# A nanobody against a DUF6898 domain protein

The starting design was a 124-residue nanobody, modeled against a DUF6898 domain-containing protein from Hyphomicrobiales. All the complexes described here were computed, and every outcome is a prediction drawn from them rather than a measurement.

Target sequence: MKSPPFSDPNEPDLGEVYLEMTSIGGALKVSAIHVATGVEVSSMAPANAARADLQRLMLGKLRARLKREGRI

Starting nanobody: QVQLVESGGGLVQAGGSLTLSCVASGRTPSDHTTGWFRQAPGKEREFVAAINWHRGSTNYADSVKGRFTISRDDAKNTVYLQMNSLKPEETAVYYCAAWMHEPQSSVGFILIYWGQGTQVTVSS

Modelled complex:
Amino acid sequence: MKSPPFSDPNEPDLGEVYLEMTSIGGALKVSAIHVATGVEVSSMAPANAARADLQRLMLGKLRARLKREGRI
Amino acid sequence: QVQLVESGGGLVQAGGSLTLSCVASGRTPSDHTTGWFRQAPGKEREFVAAINWHRGSTNYADSVKGRFTISRDDAKNTVYLQMNSLKPEETAVYYCAAWMHEPQSSVGFILIYWGQGTQVTVSS
């Protein structure tokens, strides 16, 4: 069984990811949901966190969780 | 980052009307959608209505069509939900949400910002 080709074996293409942000008392609750598998990870972040930093952090958490569960 | 604050919730009798407001602060791209979801106790959060900021197009859940109207005021960065002919089963916490697509090289992000919610209670 063979996955489609991807350009970086250390950063496989995940498809769509929902990134949900909720403001809570000067902080953000951030959840990332991998659409294809439904796997979800969460973190808290400062309310002023840069969007790119949040995306990088949450992708890292999501990839680690998917790898631990054998889904990638 | 975007912050959303809902207001206008409260107690209303069945058949009554209520207007919810959602004020956005922070940087929002012109191509985003803002809308309303609701969650009654013990139920999953469900879509109510949405408006696209760029095109102005609207979408409604079938259960509210003809009774609810979503609109916007660009100058105030505010989205309104006019709710008419309210039913007791529409008792719920109403959440404002704003969402947009932000593609990257390895991932297609859908960014979703949630407000904290405002309670609407419709009494018989």

Residues are numbered sequentially along each chain, without an antibody numbering scheme.

The nanobody laid its third complementarity-determining loop, CDR3, alongside a strand of the target. Binder residues Ser106, Gly108, Ile110, Ile112 and the framework residue Trp114 made backbone hydrogen bonds along the target from Leu14 to Met21. Their neighbors Val107, Phe109 and Leu111 pointed toward the surface between that strand and a helix bearing Arg51, Gln55 and Leu59. Binder Glu102 formed a salt bridge with target Arg51, and binder Gln1 touched target Leu28 and Ala49.

Each candidate was made from the best design so far, the incumbent, and compared with it. Replacements always refer to the binder.

## Gln104Phe

Gln104, in CDR3, hydrogen-bonded to Gln55 on the target helix. Replacing it with phenylalanine was predicted to stabilize the complex, and this candidate became the incumbent.

The ring lay against target Ala52, Gln55, Arg56 and Leu59. Binder Glu102 also gained a backbone-mediated hydrogen bond to Gln55, and Leu111 reached target Met21. Covering a broad patch of helix was probably worth more than one exposed hydrogen bond, for which water competes.

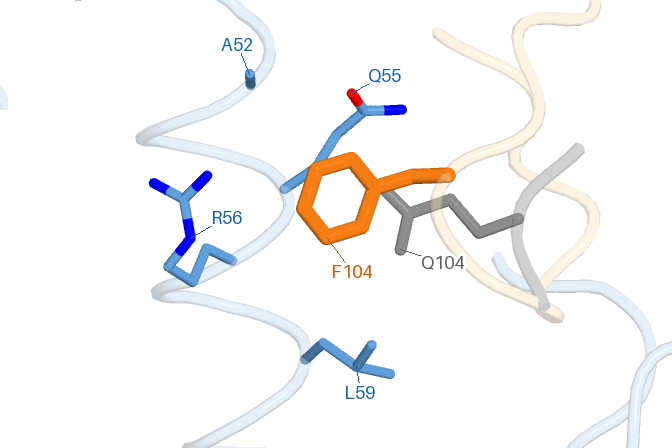
Gln104Phe beside target Ala52, Gln55, Arg56 and Leu59, with the old side chain gray, the new one orange and the target residues blue. In every panel, a dashed line is a polar contact in that particular model; only those that persist from model to model count as bonds in the text.

## Val107Glu

Val107 rested on target Val17 and Leu59, spanning strand and helix. Glutamate here was computed to be highly unfavorable, and valine stayed.

The model could no longer place the binder with confidence. A carboxylate between two hydrocarbon side chains would lose water without gaining a polar partner, a likely cause.

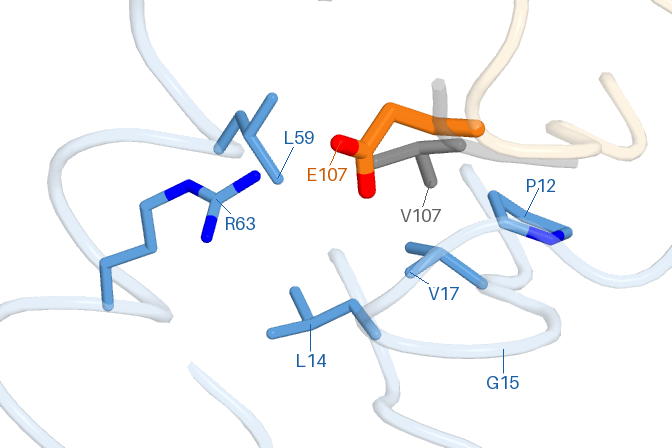
Val107Glu near target Val17, Leu59 and Arg63.

## Thr28Val, Val107Tyr and Phe109Gly

Thr28, in CDR1, only grazed target Arg51. Val107 touched target Val17 and Leu59, while Phe109 contacted both of these as well as Leu19 and Gln55. The candidate underperformed badly in silico and was discarded.

No reliable pose emerged. Glycine removed a large hydrophobic side chain and tyrosine may have crowded the valine site, but the three effects could not be separated.

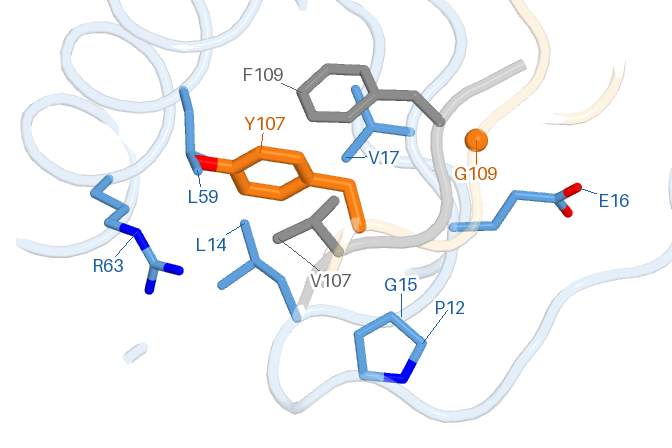
Val107Tyr and Phe109Gly with target residues including Val17, Leu59 and Arg63.

## Trp99Ile

Trp99, near the beginning of CDR3, had no persistent contact with the target. With isoleucine, predicted binding was essentially unchanged, so the incumbent kept tryptophan.

Isoleucine made no lasting contact either. Binder Gln1 and Glu102 picked up packing against target Arg51, without evident benefit. Position 99 appeared to lie outside the working interface.

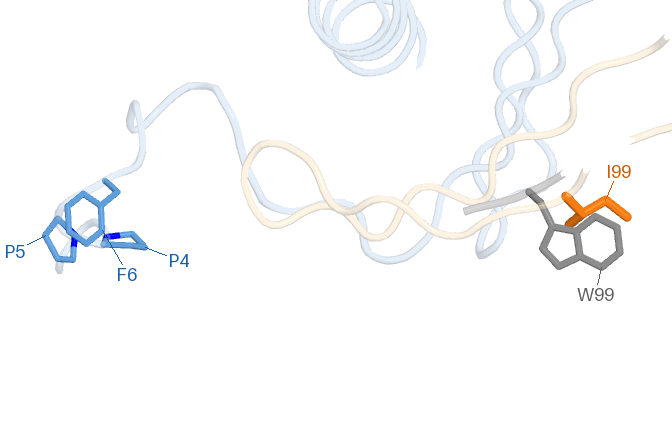
Trp99Ile near target Pro4, Pro5 and Phe6.

## Ile110Pro

Ile110 made backbone hydrogen bonds with target Val17 and Leu19, and its side chain leaned on Tyr18. Proline was predicted to destabilize the complex severely and was not kept.

The binder's position became uncertain. Proline has no amide hydrogen to donate and restricts backbone geometry, so it probably broke the strand pairing at its center.

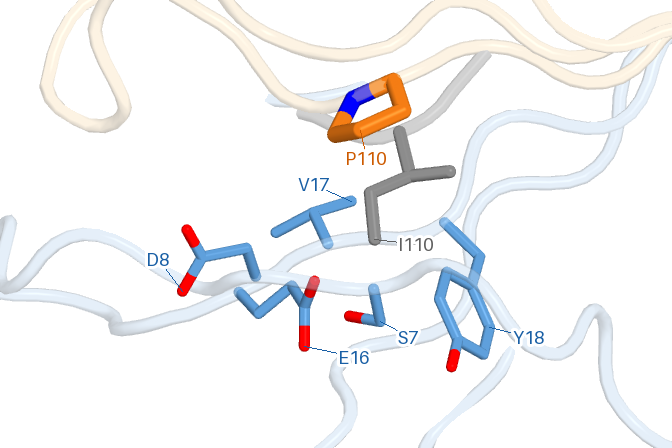
Ile110Pro beside target Glu16, Val17 and Tyr18.

## Leu111Trp

Leu111 nestled against target Leu19 and Met21. The tryptophan candidate was far inferior by the score, and the incumbent stood.

The indole kept both contacts and added target Arg51 and Gln55. Meanwhile, binder Glu102 lost its backbone-mediated bond to Gln55, and Phe104 left target Ala52. The larger ring may have pushed the loop off the helix, illustrating how one residue can gain contacts at its neighbors' expense.

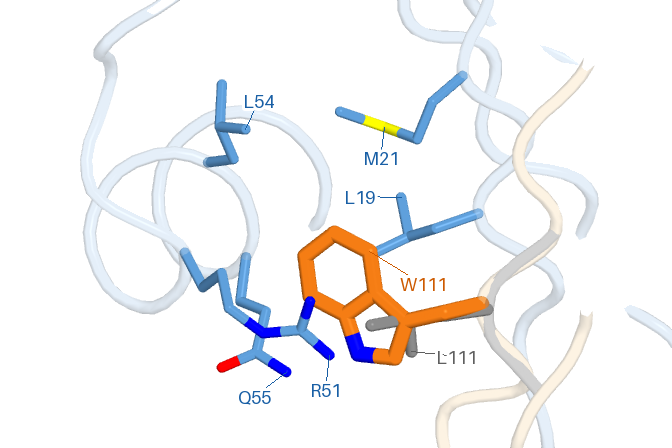
Leu111Trp among target Leu19, Met21, Arg51, Leu54 and Gln55.

## Tyr113Met

In the incumbent, Tyr113 lay on target Met21 and hydrogen-bonded to Arg51. The methionine candidate was predicted to bind worse, so tyrosine remained.

Methionine preserved the Met21 contact but not the hydrogen bond. Tyrosine's pairing of a flat ring with a polar tip seemed better suited to this mixed surface.

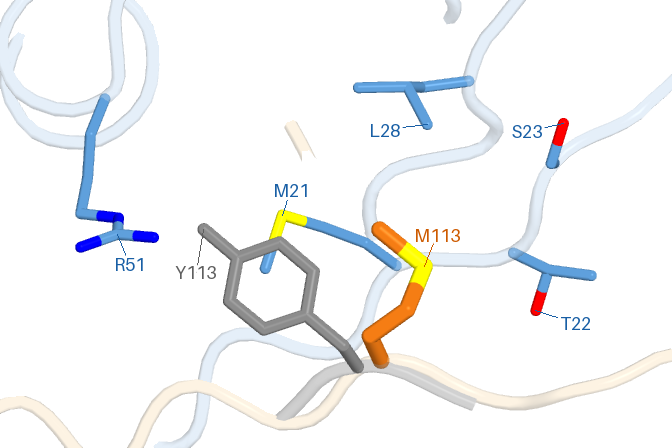
Tyr113Met near target Met21, Leu28 and Arg51.

## Ser106Gly, Leu111Lys and Tyr113Trp

Ser106 lightly brushed target Asp13, Leu111 contacted target Leu19 and Met21, and Tyr113 engaged Met21 and Arg51. Together the replacements were computed to be strongly unfavorable, and none was retained.

The model gave no dependable arrangement of the complex. Lysine brought a positive charge to a hydrophobic site near Arg51, a plausible liability, although the added flexibility of glycine or the bulk of tryptophan could also have contributed.

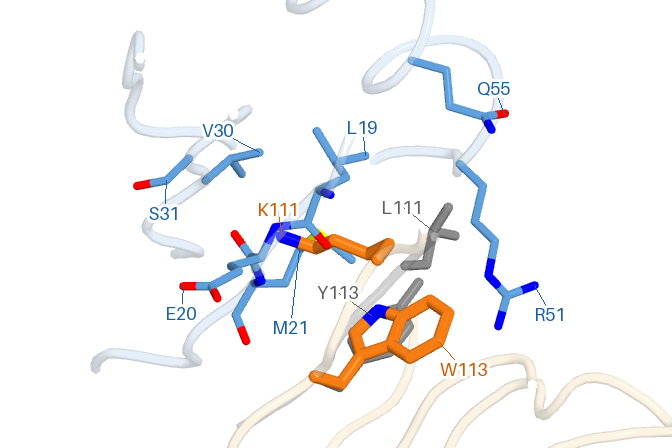
Leu111Lys and Tyr113Trp with target residues including Leu19, Met21 and Arg51.

## Val107Ser

This candidate put serine in place of the valine that touched target Val17 and Leu59. It underperformed the incumbent in silico by a wide margin and was set aside.

No convincing pose was found. Serine is small and uncharged, so charge or crowding could not account for every loss at this position. Serine and glutamate both lack valine's branched hydrocarbon surface, which the site apparently needed.

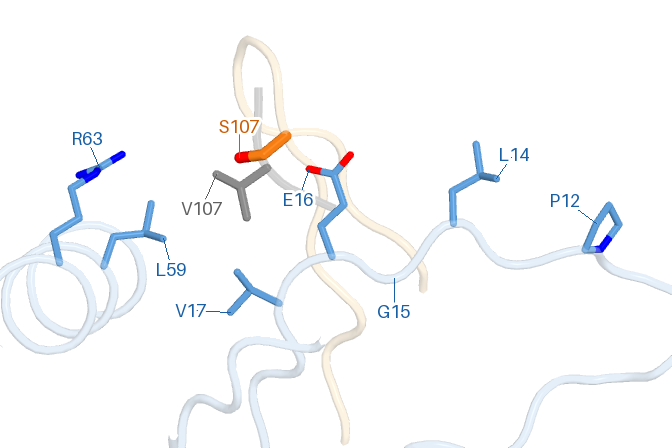
Val107Ser near target Leu14, Val17 and Leu59.

## Phe109Leu

Phe109 reached target Val17 and Leu19 on the strand and Gln55 and Leu59 on the helix. Leucine was predicted to bind much worse, and phenylalanine stayed.

The smaller side chain held only Val17 and Gln55. Binder Phe104 also slipped from target Ala52 and Gln55, and Glu102 lost its backbone-mediated bond to Gln55. Hydrophobicity alone seemed insufficient: the ring's breadth probably filled the site and supported the adjacent loop.

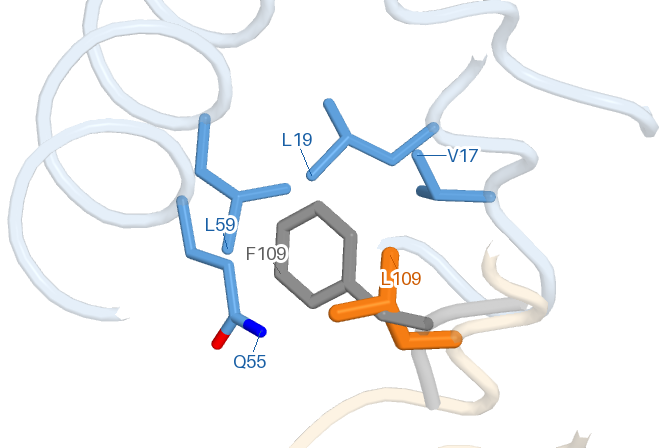
Phe109Leu among target Val17, Leu19, Gln55 and Leu59.

## Val107Ile, Ile110Lys and Ile112Leu

Val107 contacted target Val17 and Leu59. Ile110 and Ile112 both paired with the target strand and touched its Tyr18, with Ile112 also reaching Glu20. This combination was predicted to destabilize the complex greatly and was dropped.

The binder could not be positioned reliably. Positions 110 and 112 both lost β-branching, which favors extended strands, and that may have mattered. The conservative Val107Ile replacement could not be judged on its own.

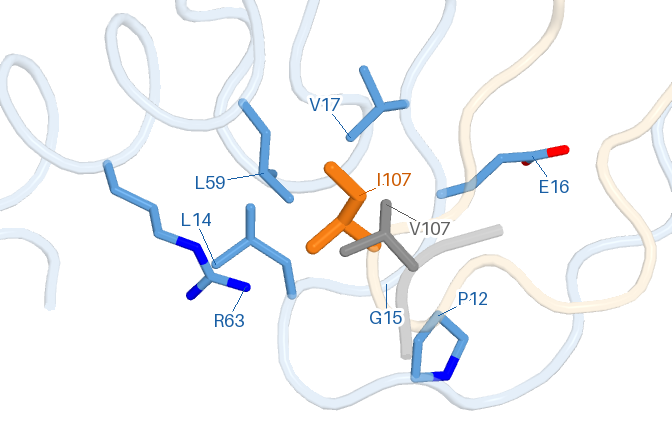
Val107Ile with target residues including Val17, Leu59 and Arg63.

## Glu102Asp, Phe104Leu and Leu111Trp

Glu102 formed the salt bridge to target Arg51 and bonded to Gln55, Phe104 covered the helix, and Leu111 touched target Leu19 and Met21. By the score the candidate was greatly inferior, leaving the incumbent in place.

Its pose was unresolved. Leu111Trp had already incurred a large predicted penalty alone, so the result said little about the shorter acid at 102 or the smaller hydrophobe at 104.

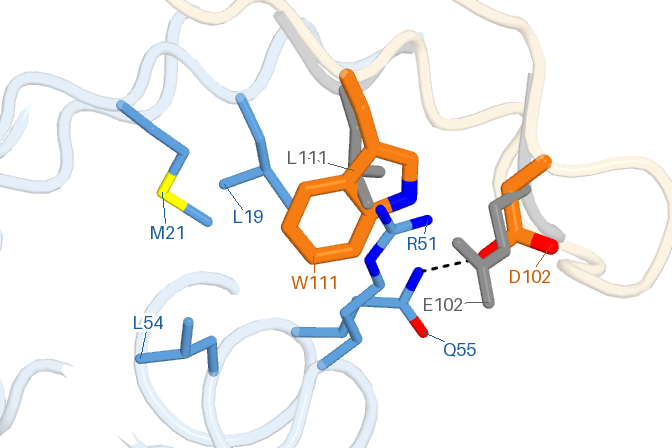
Leu111Trp and Glu102Asp near target Leu19, Met21, Arg51 and Gln55.

## Ile112Ser

Ile112 lay across target Tyr18 and Glu20 while its backbone bonded to Leu19 and Met21. Serine was computed to be very unfavorable and was rejected.

The model settled on no trustworthy pose. Serine could in principle make the same backbone bonds, which suggests that isoleucine's packing and preference for a strand conformation helped hold the pairing together.

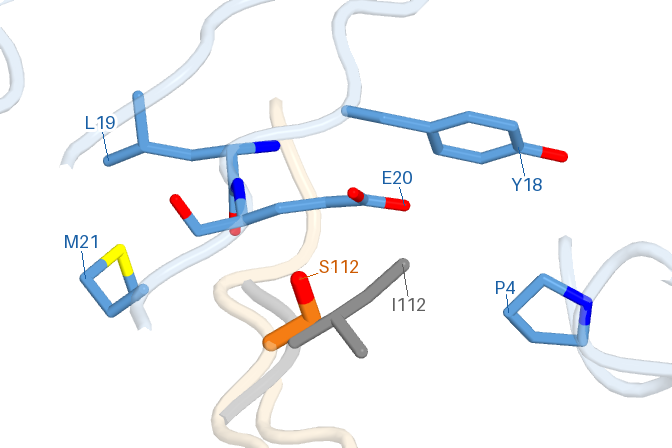
Ile112Ser beside target Tyr18, Leu19, Glu20 and Met21.

## Ser106Arg, Gly108Asp and Ile110Val

Ser106 scarcely reached target Asp13, and Gly108 made a backbone bond with target Val17. Ile110 paired with Val17 and Leu19 and touched Tyr18. The candidate outperformed the incumbent in silico and succeeded it, carrying Phe104 forward with all three replacements.

Arg106 formed a salt bridge with target Asp13. Asp108 bonded through its backbone to both Gly15 and Val17, although its charge sat close to target Glu16. Val110 kept the strand pairing and touched both Glu16 and Tyr18, while binder Trp114 regained packing on target Glu20. The salt bridge and preserved β-branching offered a reasonable explanation, but no single replacement could be credited.

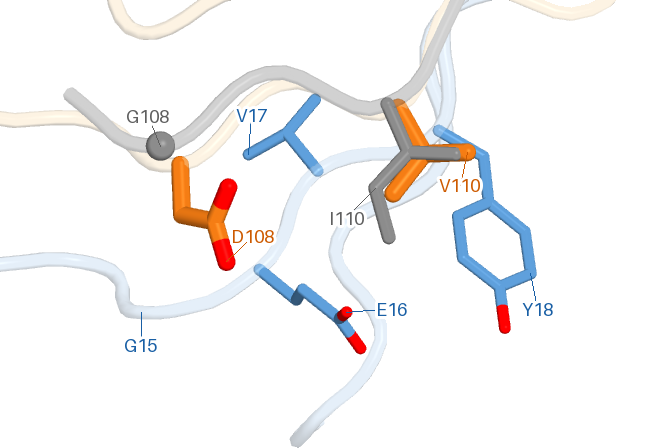
Ile110Val and Gly108Asp along target Gly15, Glu16, Val17 and Tyr18.

## Phe109Arg

In the new incumbent, Phe109 contacted target Val17, Leu19 and Gln55. With arginine there, the binder was predicted to bind far worse, and the replacement was not adopted.

No well-defined pose remained. Arginine has ample length and a flat end group, but that group is charged and probably substituted poorly for an aromatic ring against valine and leucine.

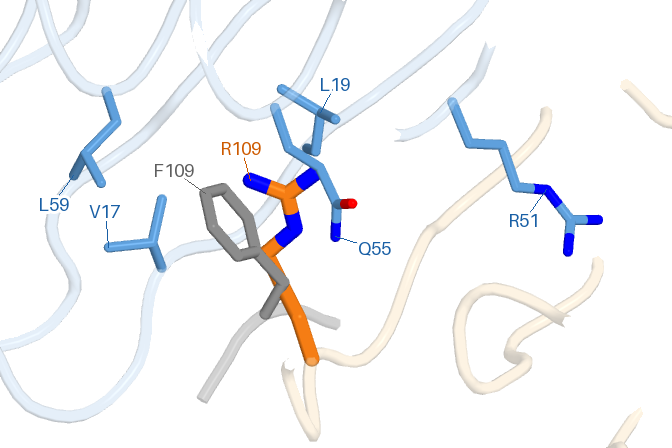
Phe109Arg among target Val17, Leu19, Arg51, Gln55 and Leu59.

## Asp108Pro

Asp108 made backbone bonds with target Gly15 and Val17, with its carboxylate near Glu16. Proline was inferior by the score, so aspartate was retained.

Proline touched Gly15 and Glu16 and kept the Val17 bond, but lost the bond to Gly15. Binder Phe104 withdrew from target Ala52 and Gln55, and Glu102 bonded differently to Gln55. The missing amide hydrogen and stiffer backbone apparently outweighed any relief from charge repulsion.

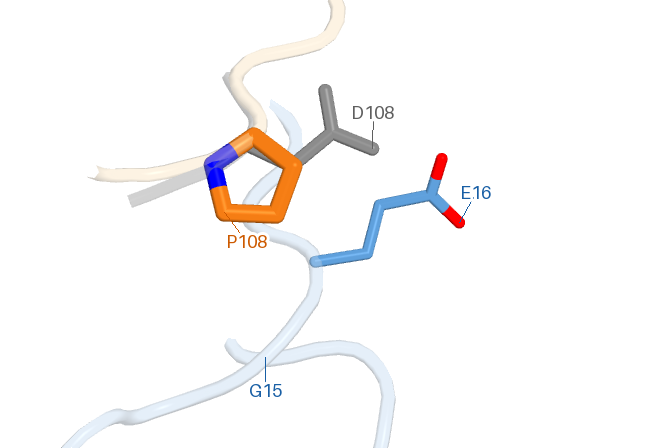
Asp108Pro beside target Gly15 and Glu16.

## Phe109Lys

Lysine replaced the ring that sat against target Val17, Leu19 and Gln55. A large destabilization of the complex was predicted, and the incumbent was unchanged.

The binder's placement was again uncertain. Lysine's slender, charged chain offered no broad nonpolar face, the feature that leucine and arginine had probably also failed to supply.

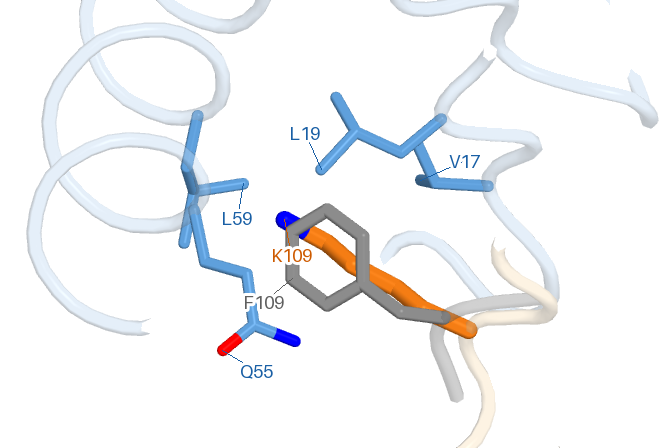
Phe109Lys among target Val17, Leu19, Gln55 and Leu59.

## Phe104Glu, Asp108Asn and Leu111Phe

Phe104 lay on target Ala52, Gln55 and Arg56, and Asp108 paired with the strand near target Glu16. Leu111 now touched target Leu19 and Arg51. The candidate underperformed heavily in silico and was not carried forward.

Glu104 only skimmed target Gln55 and Leu59. Asn108 preserved the backbone bonds without the like-charge pairing. Phe111 spread over target Leu19, Met21, Arg51 and Gln55, and binder Glu102 lost its backbone-mediated bond to Gln55, as it had with Trp111. Lost helix coverage and crowding at 111 were both plausible causes, and could have masked any benefit from asparagine.

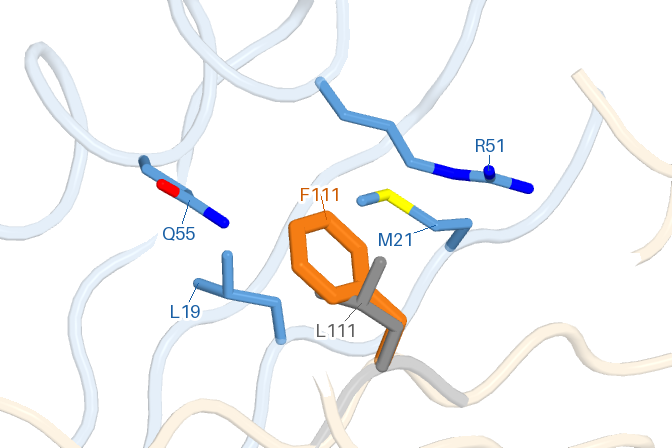
Leu111Phe among target Leu19, Met21, Arg51 and Gln55.

## The resulting design

The best design combined Gln104Phe, Ser106Arg, Gly108Asp and Ile110Val. It was predicted to bind far better than the starting nanobody, although confidence in its modeled interface was only moderate.

Final nanobody: QVQLVESGGGLVQAGGSLTLSCVASGRTPSDHTTGWFRQAPGKEREFVAAINWHRGSTNYADSVKGRFTISRDDAKNTVYLQMNSLKPEETAVYYCAAWMHEPFSRVDFVLIYWGQGTQVTVSS

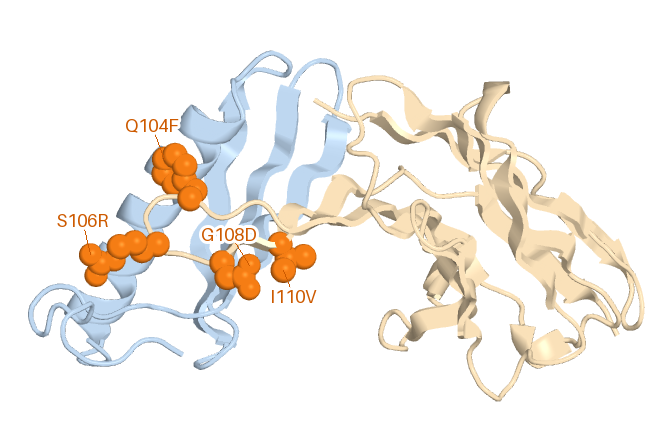
The whole final complex, with the target pale blue, the binder pale orange and the side chains that differ from the start shown as orange spheres.

## What this target wants from a binder

The predictions favored an extended CDR3 whose backbone paired with the target from Gly15 to Met21, through binder positions 108, 110, 112 and 114. The β-branched hydrophobes suited the side facing target Tyr18: valine or isoleucine at 110, and isoleucine at 112. Proline was disfavored at 108 and especially at 110, as was serine at 112.

On the side facing the helix, the models preferred nonpolar side chains of particular sizes: compact valine at 107, aromatic phenylalanine at 109 and leucine at 111. Polar or charged replacements at 107 and 109, a smaller hydrophobe at 109 and a bulky ring at 111 were the choices to avoid. Phenylalanine at 104 extended this packing onto the target helix.

Around that core, the favored design placed Glu102 and Tyr113 against target Arg51, and Arg106 against target Asp13, although the arginine's benefit was never isolated. Position 99 seemed to matter little. Overall, the predictions favored intact strand pairing and closely fitted hydrophobic packing, with complementary charges at the edges.